# Mutating a minibinder against an HpcH/HpaI aldolase/citrate lyase domain-containing protein

The starting design is a 94-residue minibinder that rests its second and third helices and its C-terminal tail against the target, an HpcH/HpaI aldolase/citrate lyase domain-containing protein.

Target: MNAIKDAIKSGKTVVGTAGSPSVDVSLLADAGFDFVLFDTQHSAWEIKQLQPPIQAMRGKQTAPVVRVAANEAHQICFALDAGARGVIIPMVNTRAEAEAAVRACRYYPDGNRSNAGVRGEWGEFKTYRDYMDAVNKELLIVPMIETNQALGNLDAIASVPGVDVLLIGPSDLSIELGVPLDYACDTYQRALDKIAAAAAKHGIAAGMYFIPLGMDPNFFVQKGFKFFTMPWGPWAQAGIRNALAEIKR

Starting design: GKTIKEELDILEKKVNEFEKLAEKGDLDGFGELYEVAKLISKIHTRIMERLDNNIDEKETKKFEERLRKLYPRVQEAAIRLYRKTGLEEFYPPD

The predicted pose of the binder on its target:
């Protein structure tokens, strides 16, 4: 029912890409990405714009994943009502904040998400209870780890029932560590090792919001990071260039 | 195989080539960026293995310092490549 969560639980590496208002996200979904990211924190997306493009992905294996702008229940609710199959919550620093995020994501008795009715985003169900139980089970919940405080609370955050991925915010984490954007340095890389170890200890996944420029995604896969995005633009442009080169003009 | 010093020498040559491709806005720069990224990750792994096992610590730290000086050049050139190819909306959302 949520292929991205099944893939993560099985230990498979999942690769998504960021969508934008200017692109038909169905093309990205049909290209084979595991998820399309809709960012409402640092992008042109307003959370109220998400329903039509997310609805266009309905029934596809590729999951719509939304990053909310803050750990606020109403933002999480809007993203989930739009049909997101996963939610990324920035700046989760403590157990209590991780617990609050999970409560906002899930229906009673596992949380207190407000009901907007069955909208077909998860398929059809005989009862509201069946729908709510399925959503509580299948939703992907992804707190971001991007501060010194979060690093000090890794076990506490990772132990919260419902947390599926510890997601590194590389830029903010590097800044908090005093090595801004220096992704190759020992200080930053050892922090990544701690995050991967905490995820493994608690039987959940590790990931990162993006792969830093000049770093190999397979290097991070080998460290245990199995959830991240790659930019689709350069891949598309190279494909078009190569196809055009085959035509005599 | 190659020593860490030899790999760093190779990396520096590739960074020089990458900087040239990025300055021209040449789409082949994305392939070179990938090759540079693979080599950076390989060298980093080898350096960390030595540091974790206290092997030739003084020399190994010089290799680490050399890698740390090359990495910002790769970052700056990659940003330039994205900008000059009209693809800056796709580089990581820092």
């Amino acid at each position: 029912m949520n292929a991205i969560k099944d893939a993560i639980k099985s230990g498979k590496t999942v690769v998504g890409t960021a969508g934008s208002p200017s692109v038909d996200v169905s093309l990205l979904a049909d290209a084979g990405f595991d998820f399309v990211l809709f960012d409402t924190q640092h992008s042109a997306w307003e959370i109220k714009q998400l329903q039509p493009p997310i609805q266009a992905m309905r029934g596809k294996q590729t999951a719509p994943v939304v990053r909310v702008a803050a750990n606020e229940a109403h933002q999480i609710c809007f993203a989930l009502d739009a049909g997101a199959r996963g939610v990324i919550i920035p700046m989760v620093n403590t157990r209590a904040e991780a617990e609050a995020a999970v409560r906002a994501c899930r229906y009673y008795p596992d949380g207190n998400r407000s009901n907007a009715g069955v909208r077909g985003e998860w398929g059809e169900f005989k009862t509201y209870r069946d729908y709510m139980d399925a959503v509580n089970k299948e939703l992907l919940i992804v707190p971001m780890i991007e501060t010194n405080q979060a690093l000090g609370n890794l076990d506490a955050i990772a132990s919260v029932p419902g947390v599926d991925v510890l997601l590194i915010g590389p830029s903010d984490l590097s800044i908090e560590l005093g090595v801004p954007l220096d992704y190759a340095c020992d200080t930053y890389q050892r922090a990544l090792d701690k995050i991967a170890a905490a995820a493994a200890k608690h039987g959940i996944a590790a990931g990162m919001y993006f792969i830093p420029l000049g770093m190999d995604p397979n290097f991070f896969v080998q460290k245990g990071f199995k959830f991240f995005t790659m930019p689709w633009g350069p891949w598309a442009q190279a494909g078009i260039r190569n196809a055009l080169a085959e035509i005599k003009r | 195989g190659k020593t860490i010093k030899e790999e760093l020498d190779i990396l520096e040559k590739k960074v020089n080539e990458f900087e040239k491709l990025a300055e021209k806005g040449d789409l082949d720069g994305f392939g070179e960026l990938y090759e540079v990224a693979k080599l950076i990750s390989k060298i980093h792994t080898r350096i960390m293995e030595r540091l974790d096992n206290n092997i030739d610590e003084k020399e190994t730290k010089k290799f680490e310092e050399r890698l740390r000086k090359l990495y910002p050049r790769v970052q700056e050139a990659a940003i330039r490549l994205y900008r000059k190819t009209g693809l800056e909306e796709f580089y990581p959302p820092d």

Binder helix 2 runs from target R241 past G214 and F219 to R190. Helix 3 lies along target loop L181–C185 and L213, while the tail reaches P234, F210 and S171. Every structure and binding outcome here is computed, not measured. Each variant is built on the running best and compared with it. Mutations always refer to the binder.

## I40T and P93H

Q: What do I40T in helix 2 and P93H in the tail do?

A: The modelled interface improves, and both are kept. Position 40 stays marginal, near target G214, while residue 93 trades target Y209 for H42. Binder D94 picks up Y209, and binder H44 loses target A184 and Q189. Neither mutation can be credited alone.

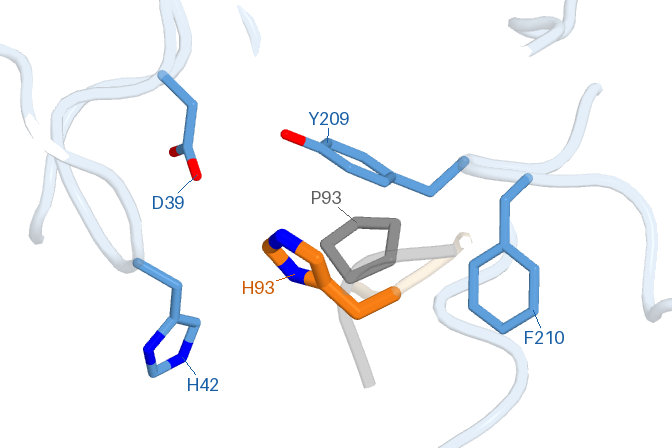
P93H with target D39, H42, Y209 and F210, showing the old side chain in gray, the new in orange and target residues in blue. Dashes in these pictures mark polar contacts in a single prediction; only those that persist from model to model count as bonds in the text.

## A78V

Q: How does A78V in helix 3 fare?

A: It scores below the running best and is dropped. Alanine and valine both touch target L213, so the contacts leave this unexplained. Valine's branching may suit the helix or the available space less well.

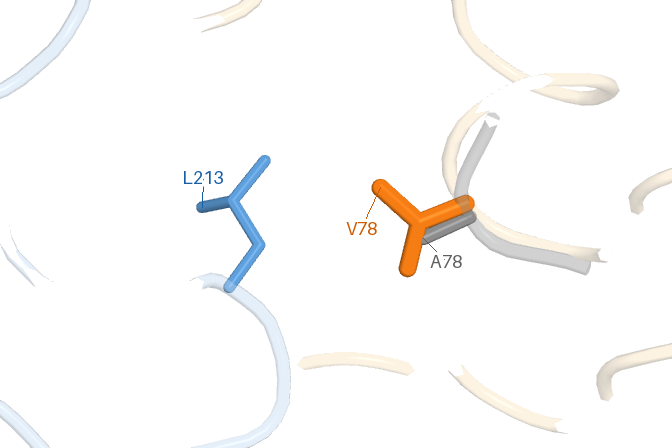
A78V beside target L213.

## P72M

Q: What follows from P72M in helix 3?

A: It is predicted to strengthen binding and is carried forward. Proline had no lasting target contact, whereas methionine reaches target D182. Binder H44 also regains Q189 and its hydrogen bond to the A184 backbone. Removing proline may let the helix settle better.

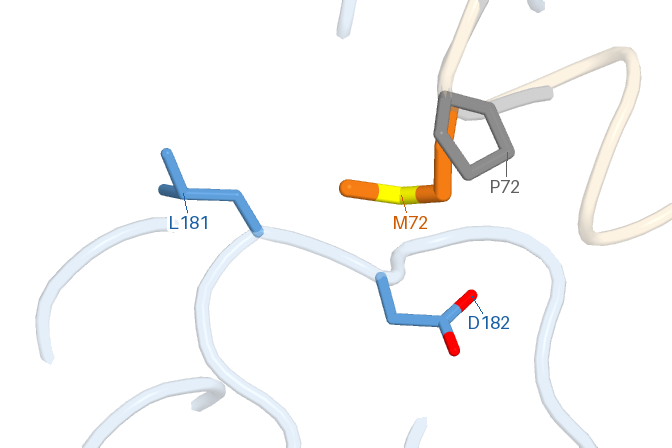
P72M with target L181 and D182.

## D94E

Q: Does D94E at the C-terminus matter?

A: The score is essentially unchanged, so aspartate stays. Both residues hydrogen-bond to target R67 through their own backbone, and to the backbone of target S171 and D172. Glutamate adds contact with target M144 but remains near the like charges of E146 and D172.

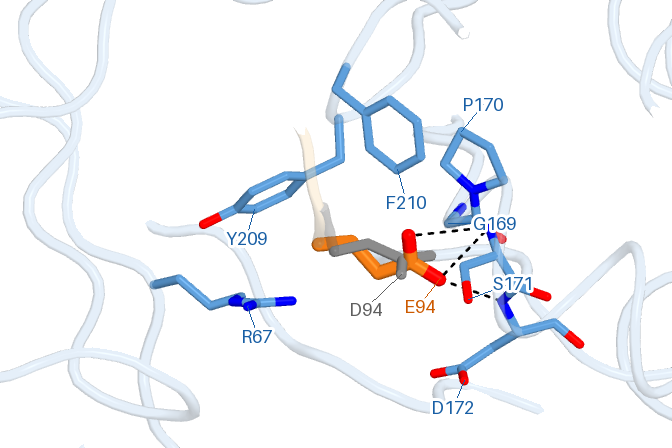
D94E with target R67, G169–D172, Y209 and F210.

## D26Q, L33S and Q75L

Q: What happens with D26Q in a loop, L33S in helix 2 and Q75L in helix 3?

A: The modelled interface deteriorates, and none is kept. Residue 26 loses a faint contact with target R241, and residue 33 leaves target L213. Leucine 75 touches L181 and L213 but cannot make glutamine's hydrogen bond to the L213 backbone. Binder S41 also loses its bond to target D216. Any of these losses could contribute.

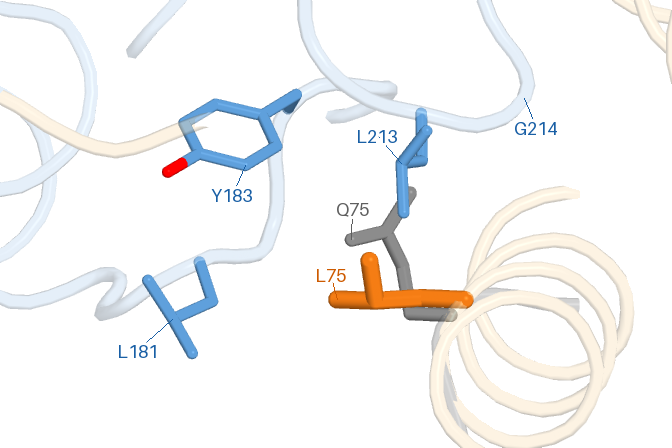
Q75L with target L181, Y183, L213 and G214.

## E32K, A37S and E64H

Q: How do E32K and A37S in helix 2 fare with E64H in helix 3?

A: This variant is predicted to bind better and becomes the running best. Residue 32 remains away from the target. S37 adds a hydrogen bond to the target's G214 backbone. Where E64 grazed target D186, histidine lies against C185 and D186 and bonds to the A184 backbone. Removing an acid beside D186 may help, though no mutation is isolated. Binder D94 gains a bond to S171, while binder D52 loses its salt bridge with R190.

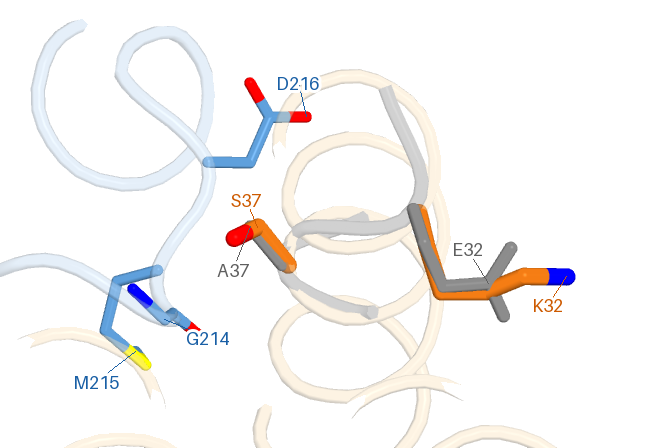
A37S and E32K with target G214, M215 and D216.

## S37L, T45L and D94S

Q: What comes of S37L and T45L in helix 2, plus D94S?

A: The variant scores far below the running best and is discarded. L37 touches target L213 and G214 without serine's hydrogen bond, and L45 gains contact with D216 and F219. S94 only brushes the target, giving up aspartate's hydrogen bonds. Binder L27 and F30 also leave Q237, R241 and P234. A loosened tail or crowding at 37 could be responsible.

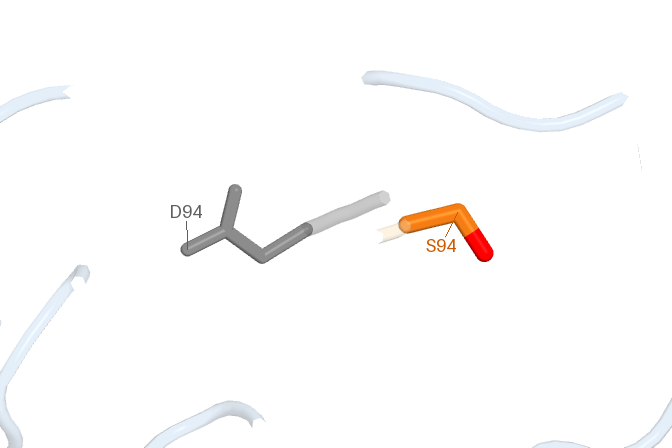
D94S, with the old binder laid onto the new pose and no target residue close enough to draw.

## K38H, S41Y and Q75Y

Q: What is the effect of K38H and S41Y in helix 2 with Q75Y?

A: The set is predicted to weaken binding greatly and is rejected. H38 and Y41 hydrogen-bond to target D216 and Q222, respectively, but the bonds from S41 to the D216 backbone and Q75 to the L213 backbone disappear. Binder H44 and H64 both lose their bonds to A184. The larger rings may displace the helices.

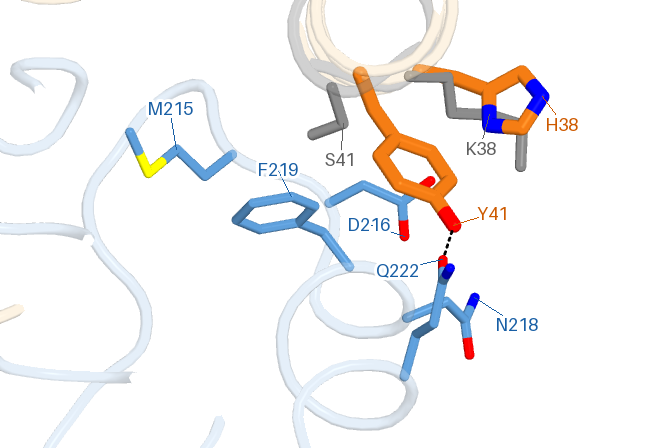
S41Y and K38H with target M215, D216, N218, F219 and Q222.

## M48V

Q: What does M48V in helix 2 change?

A: The score holds about level, and methionine remains. It only skims target D186, and valine makes no consistent contact, so there is apparently little to lose.

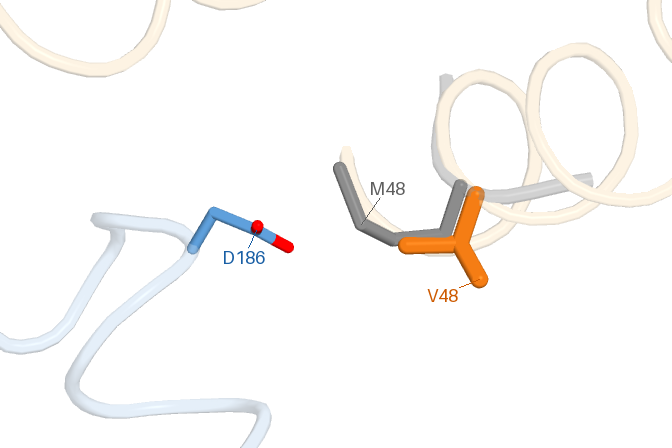
M48V near target D186.

## S41H

Q: How does S41H fare on its own?

A: It is far inferior by the score, so serine stays. Histidine keeps contact with target F219 and hydrogen-bonds to D216 and Q222, but loses serine's bond to the D216 backbone. Together with the S41Y variant, this suggests that the site needs a small side chain close to that backbone.

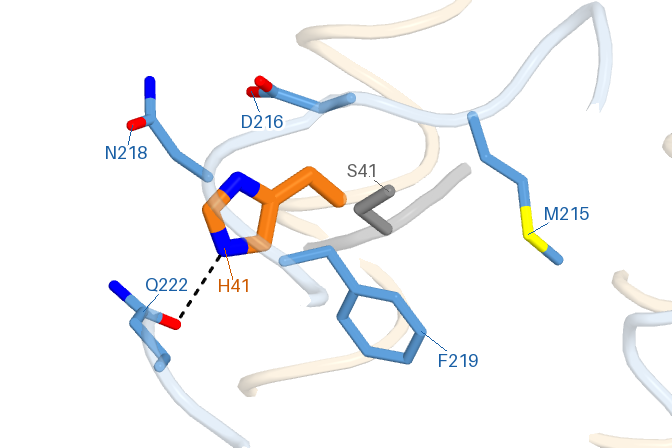
S41H with target M215, D216, N218, F219 and Q222.

## H44R and F90W

Q: What results from H44R in helix 2 and F90W in the tail?

A: The modelled interface deteriorates sharply, and both are dropped. R44 retains the bond to target A184 and touches Q189 and F219, while W90 meets W232–P234 as phenylalanine did. Residue 44 no longer packs against A184, and binder H64 loses C185. Such modest changes do not explain the drop, though added charge or bulk might.

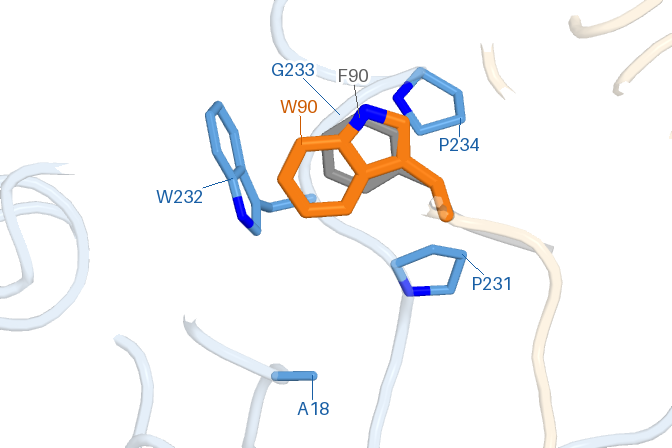
F90W with target A18 and P231–P234.

## H44L

Q: What about H44L alone?

A: It scores above the running best and replaces it. Leucine gives up the hydrogen bond to target A184 but still nestles against A184, Q189 and F219, and binder M48 now reaches Q189. Nonpolar packing seems to be worth more here than that bond.

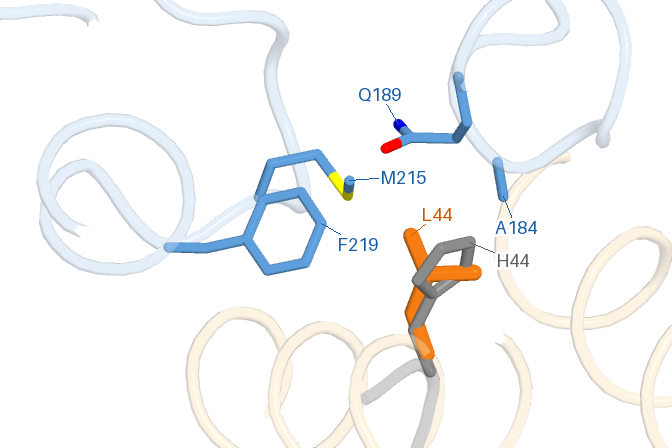
H44L with target A184, Q189, M215 and F219.

## S37A, T40I and M72L

Q: What happens when S37A and T40I restore starting residues alongside M72L?

A: Predicted binding is about the same, and the running best stands. Residues 37 and 40 keep their neighbours, target G214 and M215, and L72 still touches D182. Binder Q75 loses Y183. Unless effects cancel, neither hydroxyl nor methionine itself is essential.

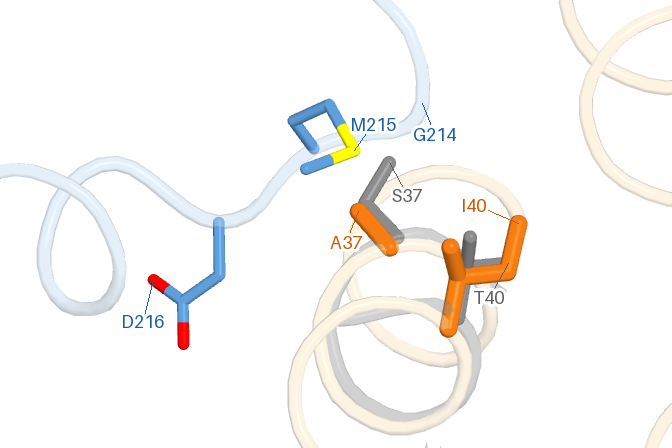
S37A and T40I with target G214, M215 and D216.

## F30H

Q: How does F30H in helix 2 compare?

A: It scores on a par with the running best and is not adopted. Phenylalanine rests against target P234, whereas histidine only grazes P234 and Q237. Target P231 swaps binder P92 for F90. Close packing at 30 appears dispensable.

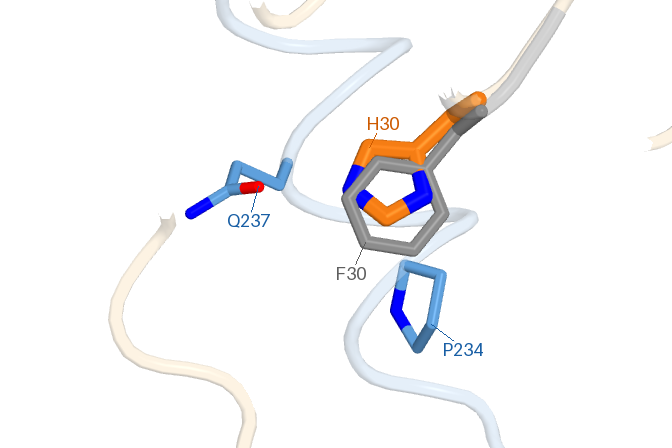
F30H with target P234 and Q237.

## H64W

Q: What does H64W in helix 3 do?

A: The modelled interface neither improves nor deteriorates appreciably, so histidine stays. Tryptophan's ring NH preserves the bond to the target's A184 backbone, and the ring adds Q189 to C185 and D186. Binder L44 and R68 lose A184, and P92 loses P231, perhaps offsetting the gain.

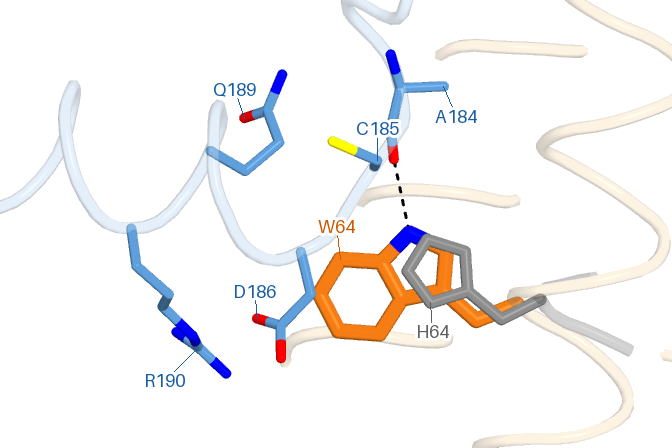
H64W with target A184, C185, D186, Q189 and R190.

## T85H

Q: What follows from T85H in helix 3?

A: Predicted binding scarcely moves, and threonine is retained. T85 only brushes target Q237, while H85 hydrogen-bonds to R241 and, through its backbone, to Q237. Binder K38 gains a salt bridge with D216, but D28 loses its bridge with R241, L27 loses Q237 and F30 loses P234. The exchanges seem to balance.

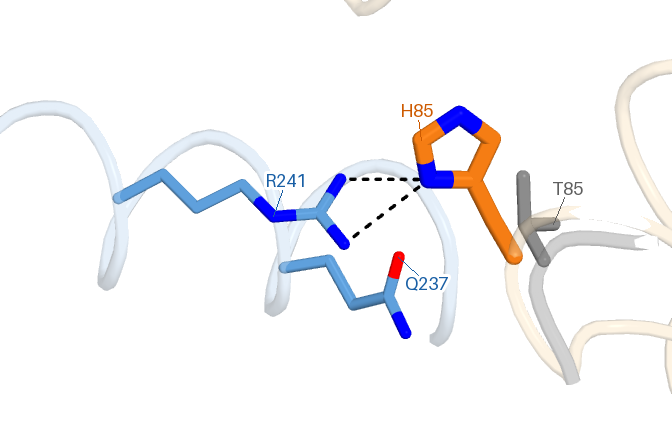
T85H with target Q237 and R241.

## The final design

The best design is the H44L variant, carrying E32K, A37S, I40T, H44L, E64H, P72M and P93H. It scores far above the start, and its interface is predicted with confidence.

Final design: GKTIKEELDILEKKVNEFEKLAEKGDLDGFGKLYEVSKLTSKILTRIMERLDNNIDEKETKKFHERLRKLYMRVQEAAIRLYRKTGLEEFYPHD

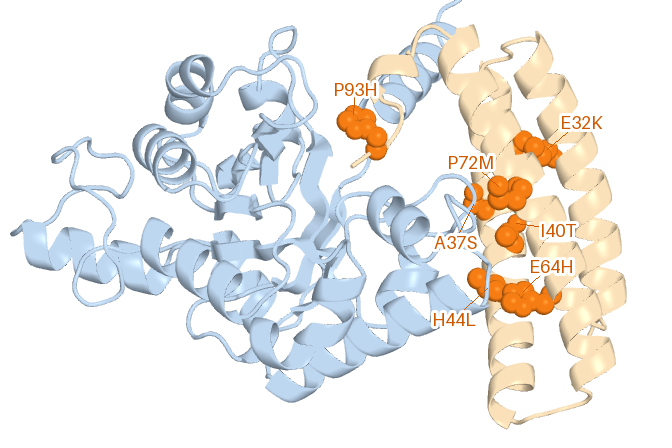
The whole final complex, with the target pale blue, the binder pale orange and side chains that differ from the start as orange spheres.

## What this target wants

Along binder helix 2, the predictions favor serine at 41 against the target's D216 backbone, leucine at 44 between A184 and F219, and alanine or serine at 37 beside G214.

In helix 3, they favor histidine or tryptophan at 64 bonding to target A184, methionine or probably leucine at 72 beside D182, and alanine at 78 against L213. Glutamine at 75, which bonds to the target backbone, looks worth keeping, although it was only replaced in combinations. In the tail, either aspartate or glutamate at 94 holds the site around target R67 and S171.

Binder Y71, Y82 and P92 also gather around target L213, while D28, D52 and R68 form salt bridges with R241, R190 and D182, but none was varied. Positions 30, 48 and 85 tolerate the substitutions tried.

The predictions disfavor rings at 41, proline at 72 and valine at 78. Leucine at 37, arginine at 44, tryptophan at 90 and serine at 94 are suspect only as parts of combinations. Extra bulk or new hydrogen bonds do not reliably improve the modelled fit.